A surface that mixes acidic side chains with exposed hydrophobic ones poses a chemical problem: a binder has to cover the nonpolar groups without stripping water from charges that it cannot pair. Such a surface is found on this target, a TerB family tellurite resistance protein from Bacteroidota.

Target sequence: MEQRDYLLREIEKMGVLIRAFFGIFSGTDNREVTEPAASLAELKSTMLSETGFDLDTFISLEEADKQDYISGFVGFNVLNVELLADLLTNISRQVDLPGRQTYLKAALHLYSLCNISDKTYVFARENKIHELTRLIESDGCV

Starting minibinder, 71 residues: DEMFRKRKEQQTRFFTRLLRKAERKFGEKNPEEIELLKALLKAMKETDDPAEFKALQNAFLDVLKAIREAN

Backbone model:
Amino acid sequence: MEQRDYLLREIEKMGVLIRAFFGIFSGTDNREVTEPAASLAELKSTMLSETGFDLDTFISLEEADKQDYISGFVGFNVLNVELLADLLTNISRQVDLPGRQTYLKAALHLYSLCNISDKTYVFARENKIHELTRLIESDGCV
Amino acid sequence: DEMFRKRKEQQTRFFTRLLRKAERKFGEKNPEEIELLKALLKAMKETDDPAEFKALQNAFLDVLKAIREAN
Repeated sequence: MEQRDYLLREIEKMGVLIRAFFGIFSGTDNREVTEPAASLAELKSTMLSETGFDLDTFISLEEADKQDYISGFVGFNVLNVELLADLLTNISRQVDLPGRQTYLKAALHLYSLCNISDKTYVFARENKIHELTRLIESDGCV
Repeated sequence: DEMFRKRKEQQTRFFTRLLRKAERKFGEKNPEEIELLKALLKAMKETDDPAEFKALQNAFLDVLKAIREAN
């Protein structure tokens, strides 16, 4: 019973954190992210301190190792993995990043992991994958 | 401190798996670099300093990246 409660709290904590930062980088209700580099630094620091998830490490890993890293965090259920992919996509759009392609490809990989694990939201997720694929292809043309 | 210990245990399991994969793939071609990865992992397990733990993780990842680029 204690372990089930711990797992649920970790899942909820991860989801709340990702959603909070998603709002900052979404661009839907905000005209412009005020200080994008500072917001990203806060995201990295907060996720590391609250959950142990190290975004810089995660982004630096090869794709097979990214999956292994994610699997070590009980807070990453399929829903939260998809939310992380959404967040990385928004960060890549709102922040001038060295290695922007790496963030985009990481997001695509995370959506693919969701497809393996879950069939419930295939249509909506496939639209996200399609749009992300187009963004990756166009990023090299600008 | 308790959060650091949990984080350390979690990350150590991940880096141990990374080392095993690297050893299988590069152990014959890059034996000196694999020994360096082993030493870095041992140091990660022994430190109680979060800043040192992070620096050792970064060093591990840098060595691994260099091995992959050499092959």

All structures and outcomes described here are predictions from models, and none has been checked by experiment.

The binder starts with helices 1 and 3 against the target. Helix 1 runs from the target's Leu48 to Gly52 stretch, past Phe73, Tyr69 and Leu61, to Asp65 and Asp68. Helix 3 faces the target's Asp54, Thr57 and Glu62. Mutated residues always belong to the binder, and the partners they touch belong to the target. Each mutant is compared with its parent, the best design so far.

The first mutant, Q57T/K65N, alters helix 3, where Gln57 grazes the target's Asp54 and Lys65 has no lasting partner. Predicted binding is stronger. The new threonine lightly touches the target's Asp54 and Thr57, the asparagine brushes Ser60, and binder Lys54 gains packing on Asp54 and a salt bridge to Asp56. The benefit may be indirect, through Lys54, and cannot be assigned to either mutation alone. Both are carried forward.

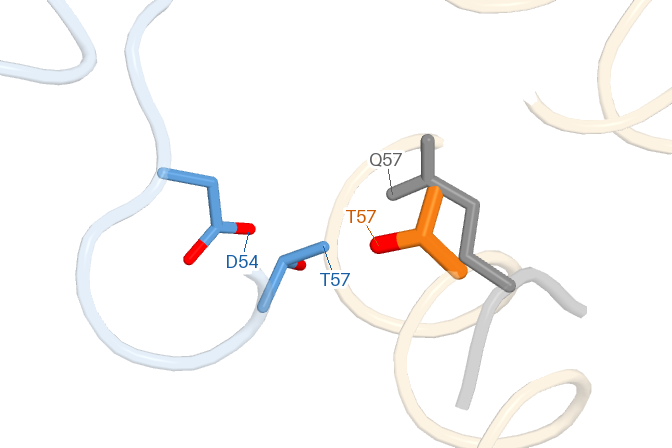
Q57T beside target Asp54 and Thr57, with the old side chain gray, the new one orange and target residues blue. Throughout, dashed lines are the polar contacts of just the one model drawn; the text counts only contacts that most of the models share.

K6R replaces a helix 1 lysine that makes no persistent contact. Predicted binding is about the same, and the parent stays. Arg6 only skims the target's Tyr6, so keeping the charge at this peripheral position probably changes little.

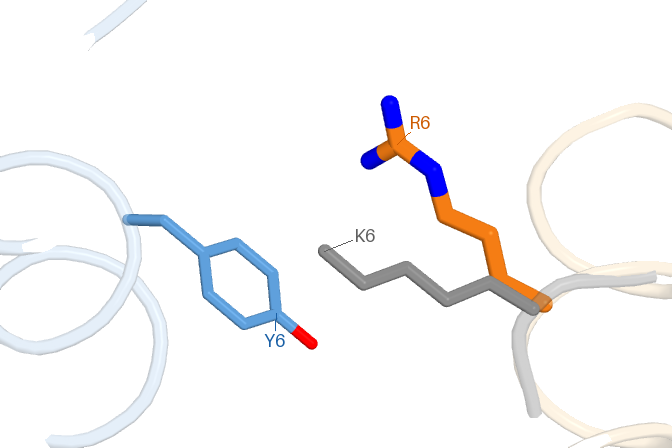
K6R with target Tyr6.

F14M changes the phenylalanine that rests against the target's Leu61, Asp68 and Tyr69. This mutant underperforms in silico. Met14 still reaches Leu61 and Tyr69 but loses Asp68, and the binder shifts on the target. A flexible thioether chain may fill this patch less well than a broad, rigid ring.

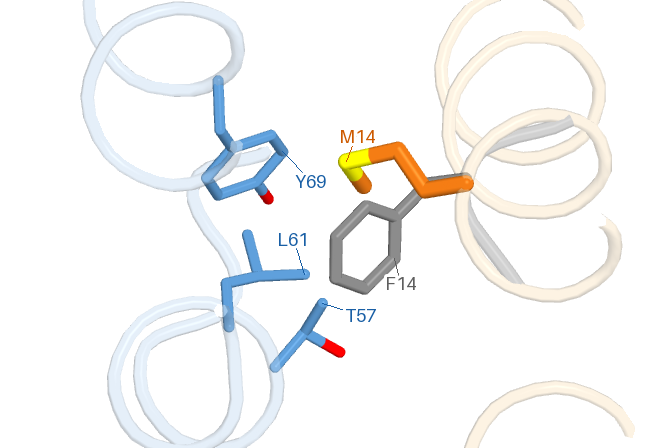
F14M near target Thr57, Leu61 and Tyr69, with the old binder laid onto the new pose.

Q10E/F14L replaces the same ring along with Gln10, which lies against the target's Gly72 and hydrogen-bonds to its backbone. The pair comes out level with the parent in silico and is not kept. Glu10 has no stable partner, while Leu14 meets the target's Leu61 and Asp65 in a shifted pose. Binder Gln11 gains hydrogen bonds to the target's Asp54 and Thr57, which may offset the lost contacts.

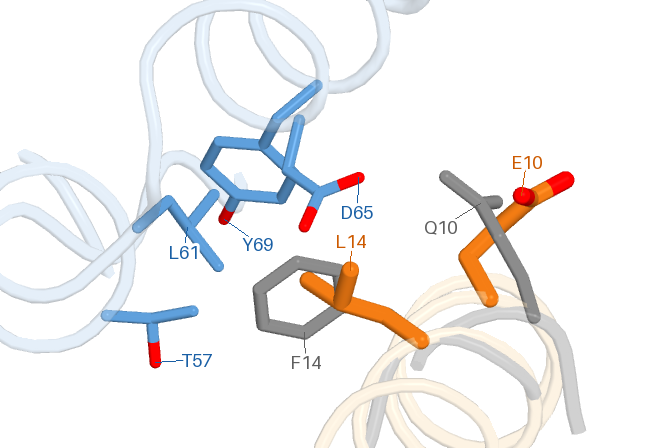
Q10E/F14L with target Thr57, Leu61, Asp65 and Tyr69, the old binder overlaid on the new pose.

K54Q/R68K changes two basic residues on helix 3. Lys54 lies against the target's Leu48 and forms salt bridges with Asp54 and Asp56, while Arg68 pairs with Glu62 and Asp65. Predicted binding is far weaker. Gln54 makes only a hydrogen bond to Asp54, and Lys68 pairs only with Glu62. Losing charge pairs and packing on such an acidic surface is the likely cause, though each mutation's share is unknown.

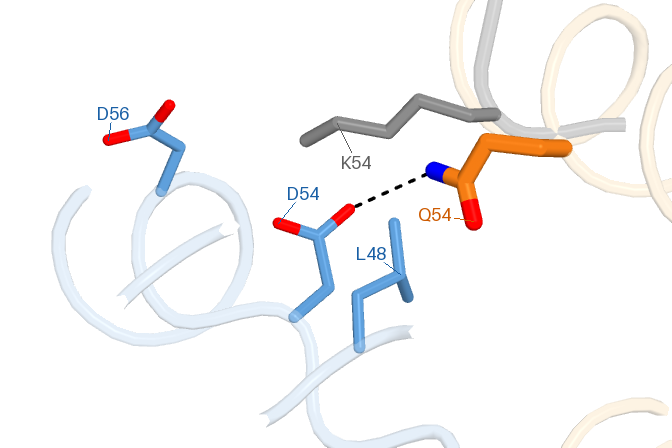
K54Q among target Leu48, Asp54 and Asp56.

Q10L exchanges the glutamine that bonds to the backbone of the target's Gly72. There is little change in predicted binding, and the parent stands. Leu10 settles against Phe73 instead, plausibly trading a polar contact for a nonpolar one of similar worth.

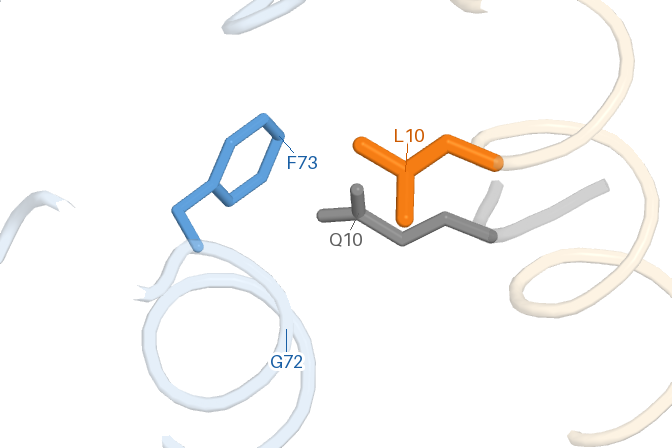
Q10L beside target Gly72 and Phe73.

R7L/F14I combines another replacement of the ring on the target's Leu61, Asp68 and Tyr69 with a change at Arg7. In the parent, this arginine hydrogen-bonds to the backbone of the target's Ser49 and Glu50, touches Thr51 and sits near the like-charged Lys13. The mutant underperforms in silico. Leu7 contacts Leu48 and Gly52, Ile14 contacts Leu61 and Tyr69, and the pose moves, costing binder Leu18, Lys54 and Arg68 some packing. Either mutation could be responsible.

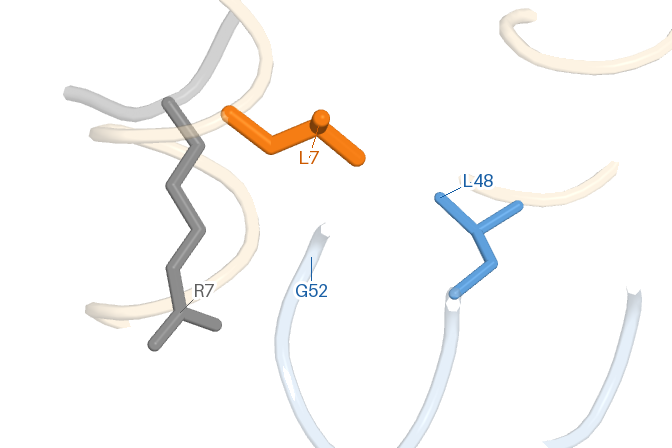
R7L with target Leu48 and Gly52, the old binder superimposed on the new pose.

R7L alone separates out the change at the arginine that reaches the target's Ser49 to Thr51. Again, predicted binding is weaker. Leu7 rests on Gly52, and its side chain cannot donate hydrogen bonds. A polar group seems to suit this stretch of exposed backbone, even with the target's Lys13 nearby.

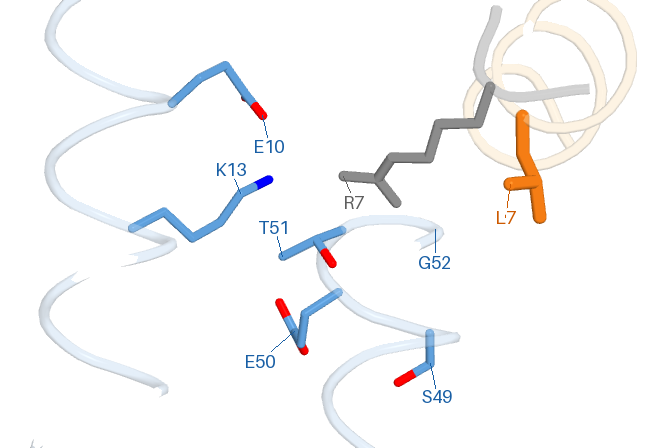
R7L with target Glu10, Lys13, Ser49, Glu50, Thr51 and Gly52.

In Q10R/K21R, the outgoing residues are the glutamine on the target's Gly72 and a lysine paired with Asp65. This mutant outperforms the parent in silico and takes its place. Arg10 bonds to the backbone of Thr51 and lies against Phe73, while Arg21 bridges both Asp65 and Asp68. Arginine's broad guanidinium group can engage several partners, which could help at either position. Binder Arg7 also rearranges, leaving the target's Lys13, Ser49 and Glu50 to lean on Leu48.

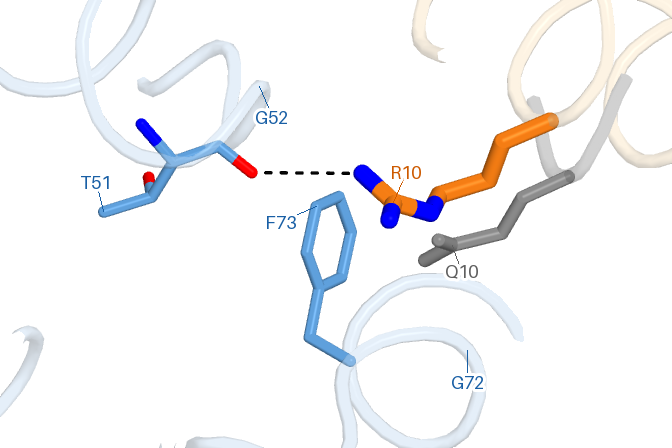
Q10R among target Thr51, Gly52, Gly72 and Phe73.

Q11D replaces a glutamine that both touches and hydrogen-bonds to the target's Tyr69. Predicted binding is stronger, and the mutation joins the parent. Yet Asp11 hardly reaches Tyr69, and it brings a negative charge toward an acidic surface. The contacts do not explain this gain.

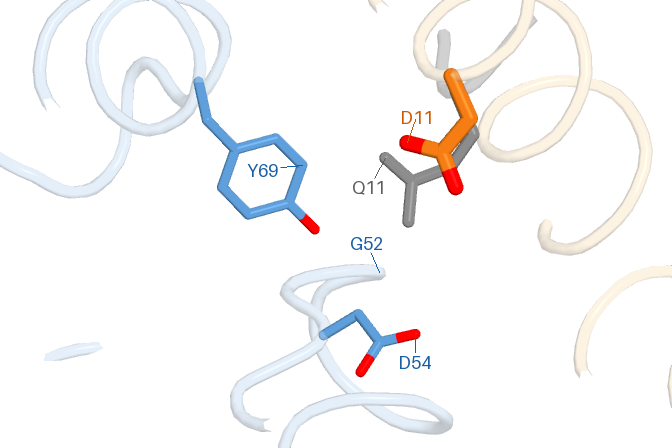
Q11D near target Gly52, Asp54 and Tyr69.

R7K swaps one base for another at a position that now rests on the target's Leu48 and Gly52. The result is weaker predicted binding. Lys7 keeps Leu48 and bonds to the backbone of Gly52, but binder Lys54 loses its packing and its salt bridge to Asp56. The cost may therefore arise on the other helix, as even a conservative mutation can disturb a neighbor.

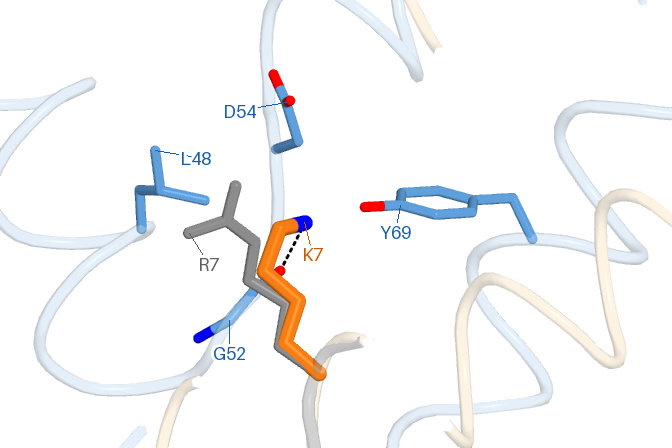
R7K with target Leu48, Gly52, Asp54 and Tyr69.

M3Q/R24A changes Met3, which leans on the target's Glu50, and Arg24, which has no regular partner. The mutant roughly matches the parent in silico and is set aside. Gln3 only grazes Lys13, Ser49 and Glu50, and Ala24 stays out of contact, suggesting that neither position contributes much.

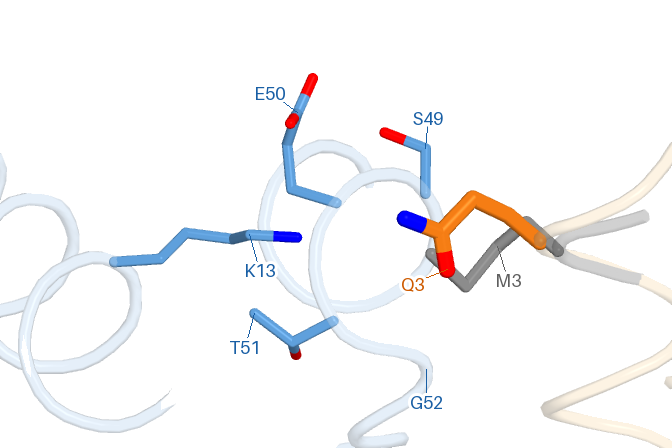
M3Q with target Lys13, Ser49, Glu50, Thr51 and Gly52.

R7M/L18E replaces the arginine on the target's Leu48 and Gly52 and the leucine lying against Asp65. Predicted binding is much weaker, and the binder can no longer be placed reliably, so new contacts cannot be read. Repulsion between Glu18 and the target's Asp65 is a reasonable guess, but the loss of Arg7 may also contribute.

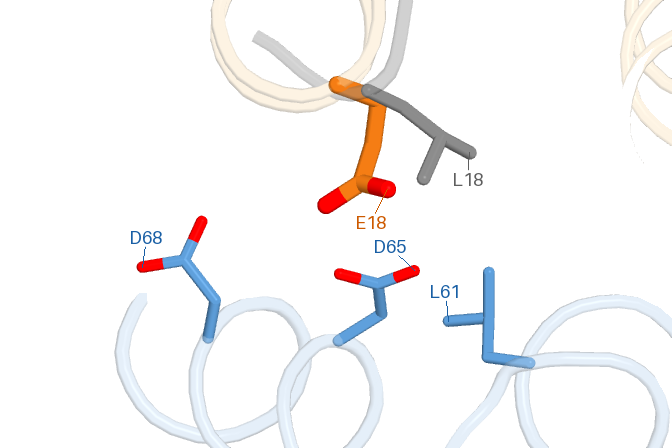
L18E with target Leu61, Asp65 and Asp68.

K6R/R7N alters adjacent residues: Lys6, now just brushing the target's Tyr6, and Arg7, on Leu48 and Gly52. Predicted binding is essentially unchanged, so the parent remains. Arg6 sits more fully against Tyr6, while Asn7 makes only slight contact with Thr51 and Gly52. Binder Arg10 and Asn65 lose hydrogen bonds to the target's backbone, and Lys54 loses its bridge to Asp56. That bridge alone is thus unlikely to explain the R7K result.

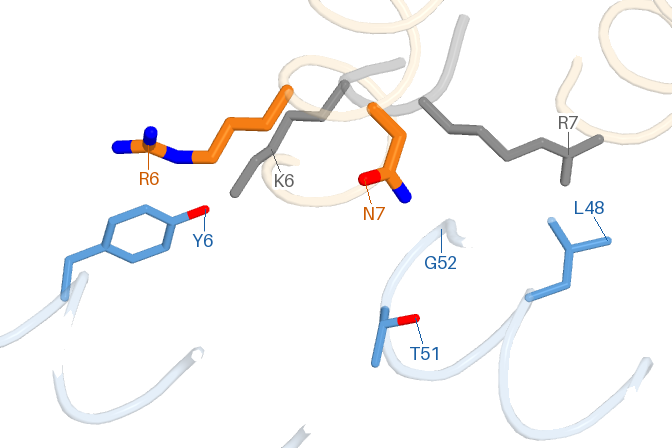
K6R/R7N beside target Tyr6, Leu48, Thr51 and Gly52.

K6R is then made by itself in this parent, at the lysine that skims the target's Tyr6. It neither outperforms nor underperforms in silico, and is not retained. Arg6 touches Tyr6 just as lightly, consistent with a position on the rim of the interface.

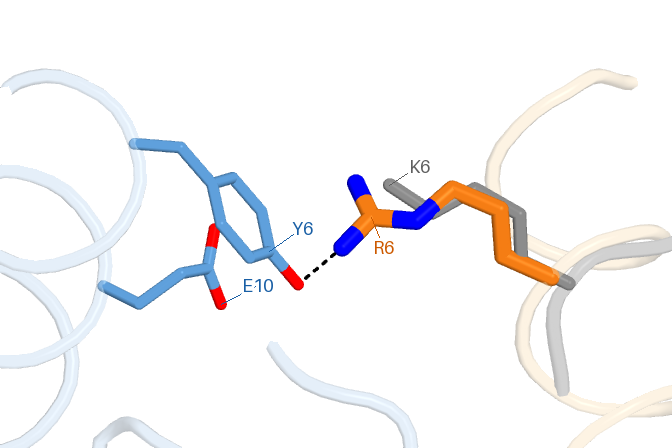
K6R near target Tyr6 and Glu10.

R5E/R7N reverses the charge of Arg5, which has no lasting contact, and again replaces the arginine on the target's Leu48 and Gly52. Predicted binding holds about steady, leaving the parent in place. Glu5 finds no partner, Asn7 grazes Leu48, Thr51 and Gly52, and binder Arg10 loses its bond to Thr51. Asparagine is tolerated in both pairings, so position 7 does not appear to require a positive charge.

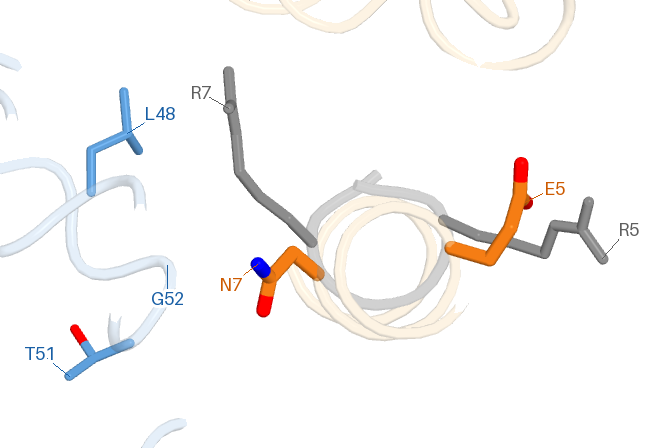
R5E/R7N with target Leu48, Thr51 and Gly52.

M3Q/F14L changes the methionine on the target's Glu50 and the ring on Leu61, Asp68 and Tyr69. In silico, this combination underperforms. Gln3 bonds to the backbone of Glu50 and touches Thr51, while Leu14 keeps only Leu61 and Tyr69. Binder Arg10, Leu18 and Arg21 lose contacts with Thr51, Asp65 and Asp68, respectively. The smaller side chain at position 14 may seat the helix differently, but each mutation is tolerated in another pairing, so neither can be blamed alone.

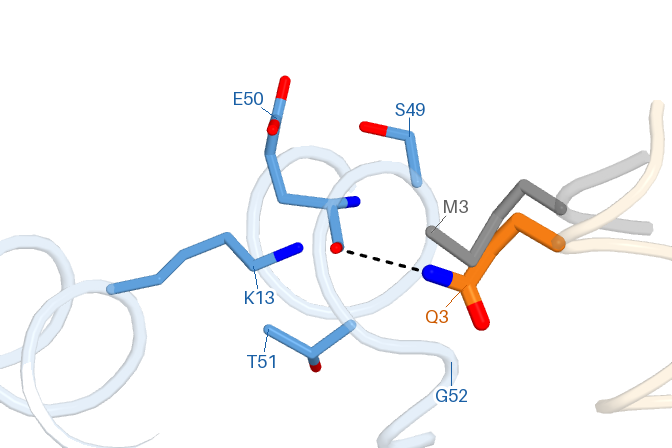
M3Q beside target Lys13, Ser49, Glu50, Thr51 and Gly52.

The best design overall is the parent established by Q11D. It carries Q10R/Q11D/K21R/Q57T/K65N, and its predicted binding is far stronger than that of the starting design, with a confidently modelled interface.

Final sequence: DEMFRKRKERDTRFFTRLLRRAERKFGEKNPEEIELLKALLKAMKETDDPAEFKALTNAFLDVLNAIREAN

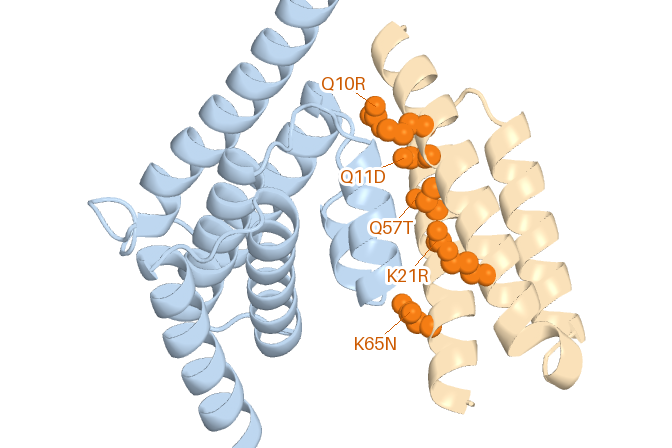
The whole final complex, with the target pale blue, the binder pale orange and side chains that differ from the start as orange spheres.

Against this target, the predictions favor a hydrophobic center flanked by long basic side chains. At the center, binder Phe14 covers the target's Leu61 and Tyr69, and no mutant with methionine, leucine or isoleucine there improves on it. Binder Leu18 and Leu61 add packing on the target's Asp65 and Thr57. Around them, binder Lys54 pairs with Asp54 and Asp56, Arg68 with Glu62 and Asp65, Arg21 with Asp65 and Asp68, and Arg17 with Asp68.

Near the target's exposed backbone, the predictions favor polar side chains: binder Arg10 at Thr51, Asn65 at Ser60, and Arg7 by Gly52, where asparagine is tolerated but leucine and lysine fare worse. The short polar Asp11 and Thr57 also belong to the favored binder, although the first is unexplained and the second, like Arg10, Arg21 and Asn65, is tested only in a pair. Binder positions 3, 5, 6 and 24 appear more permissive. The models argue against giving up the ring at position 14 and, on the evidence of double mutants, against thinning the salt bridges of helix 3 or placing an acid at position 18.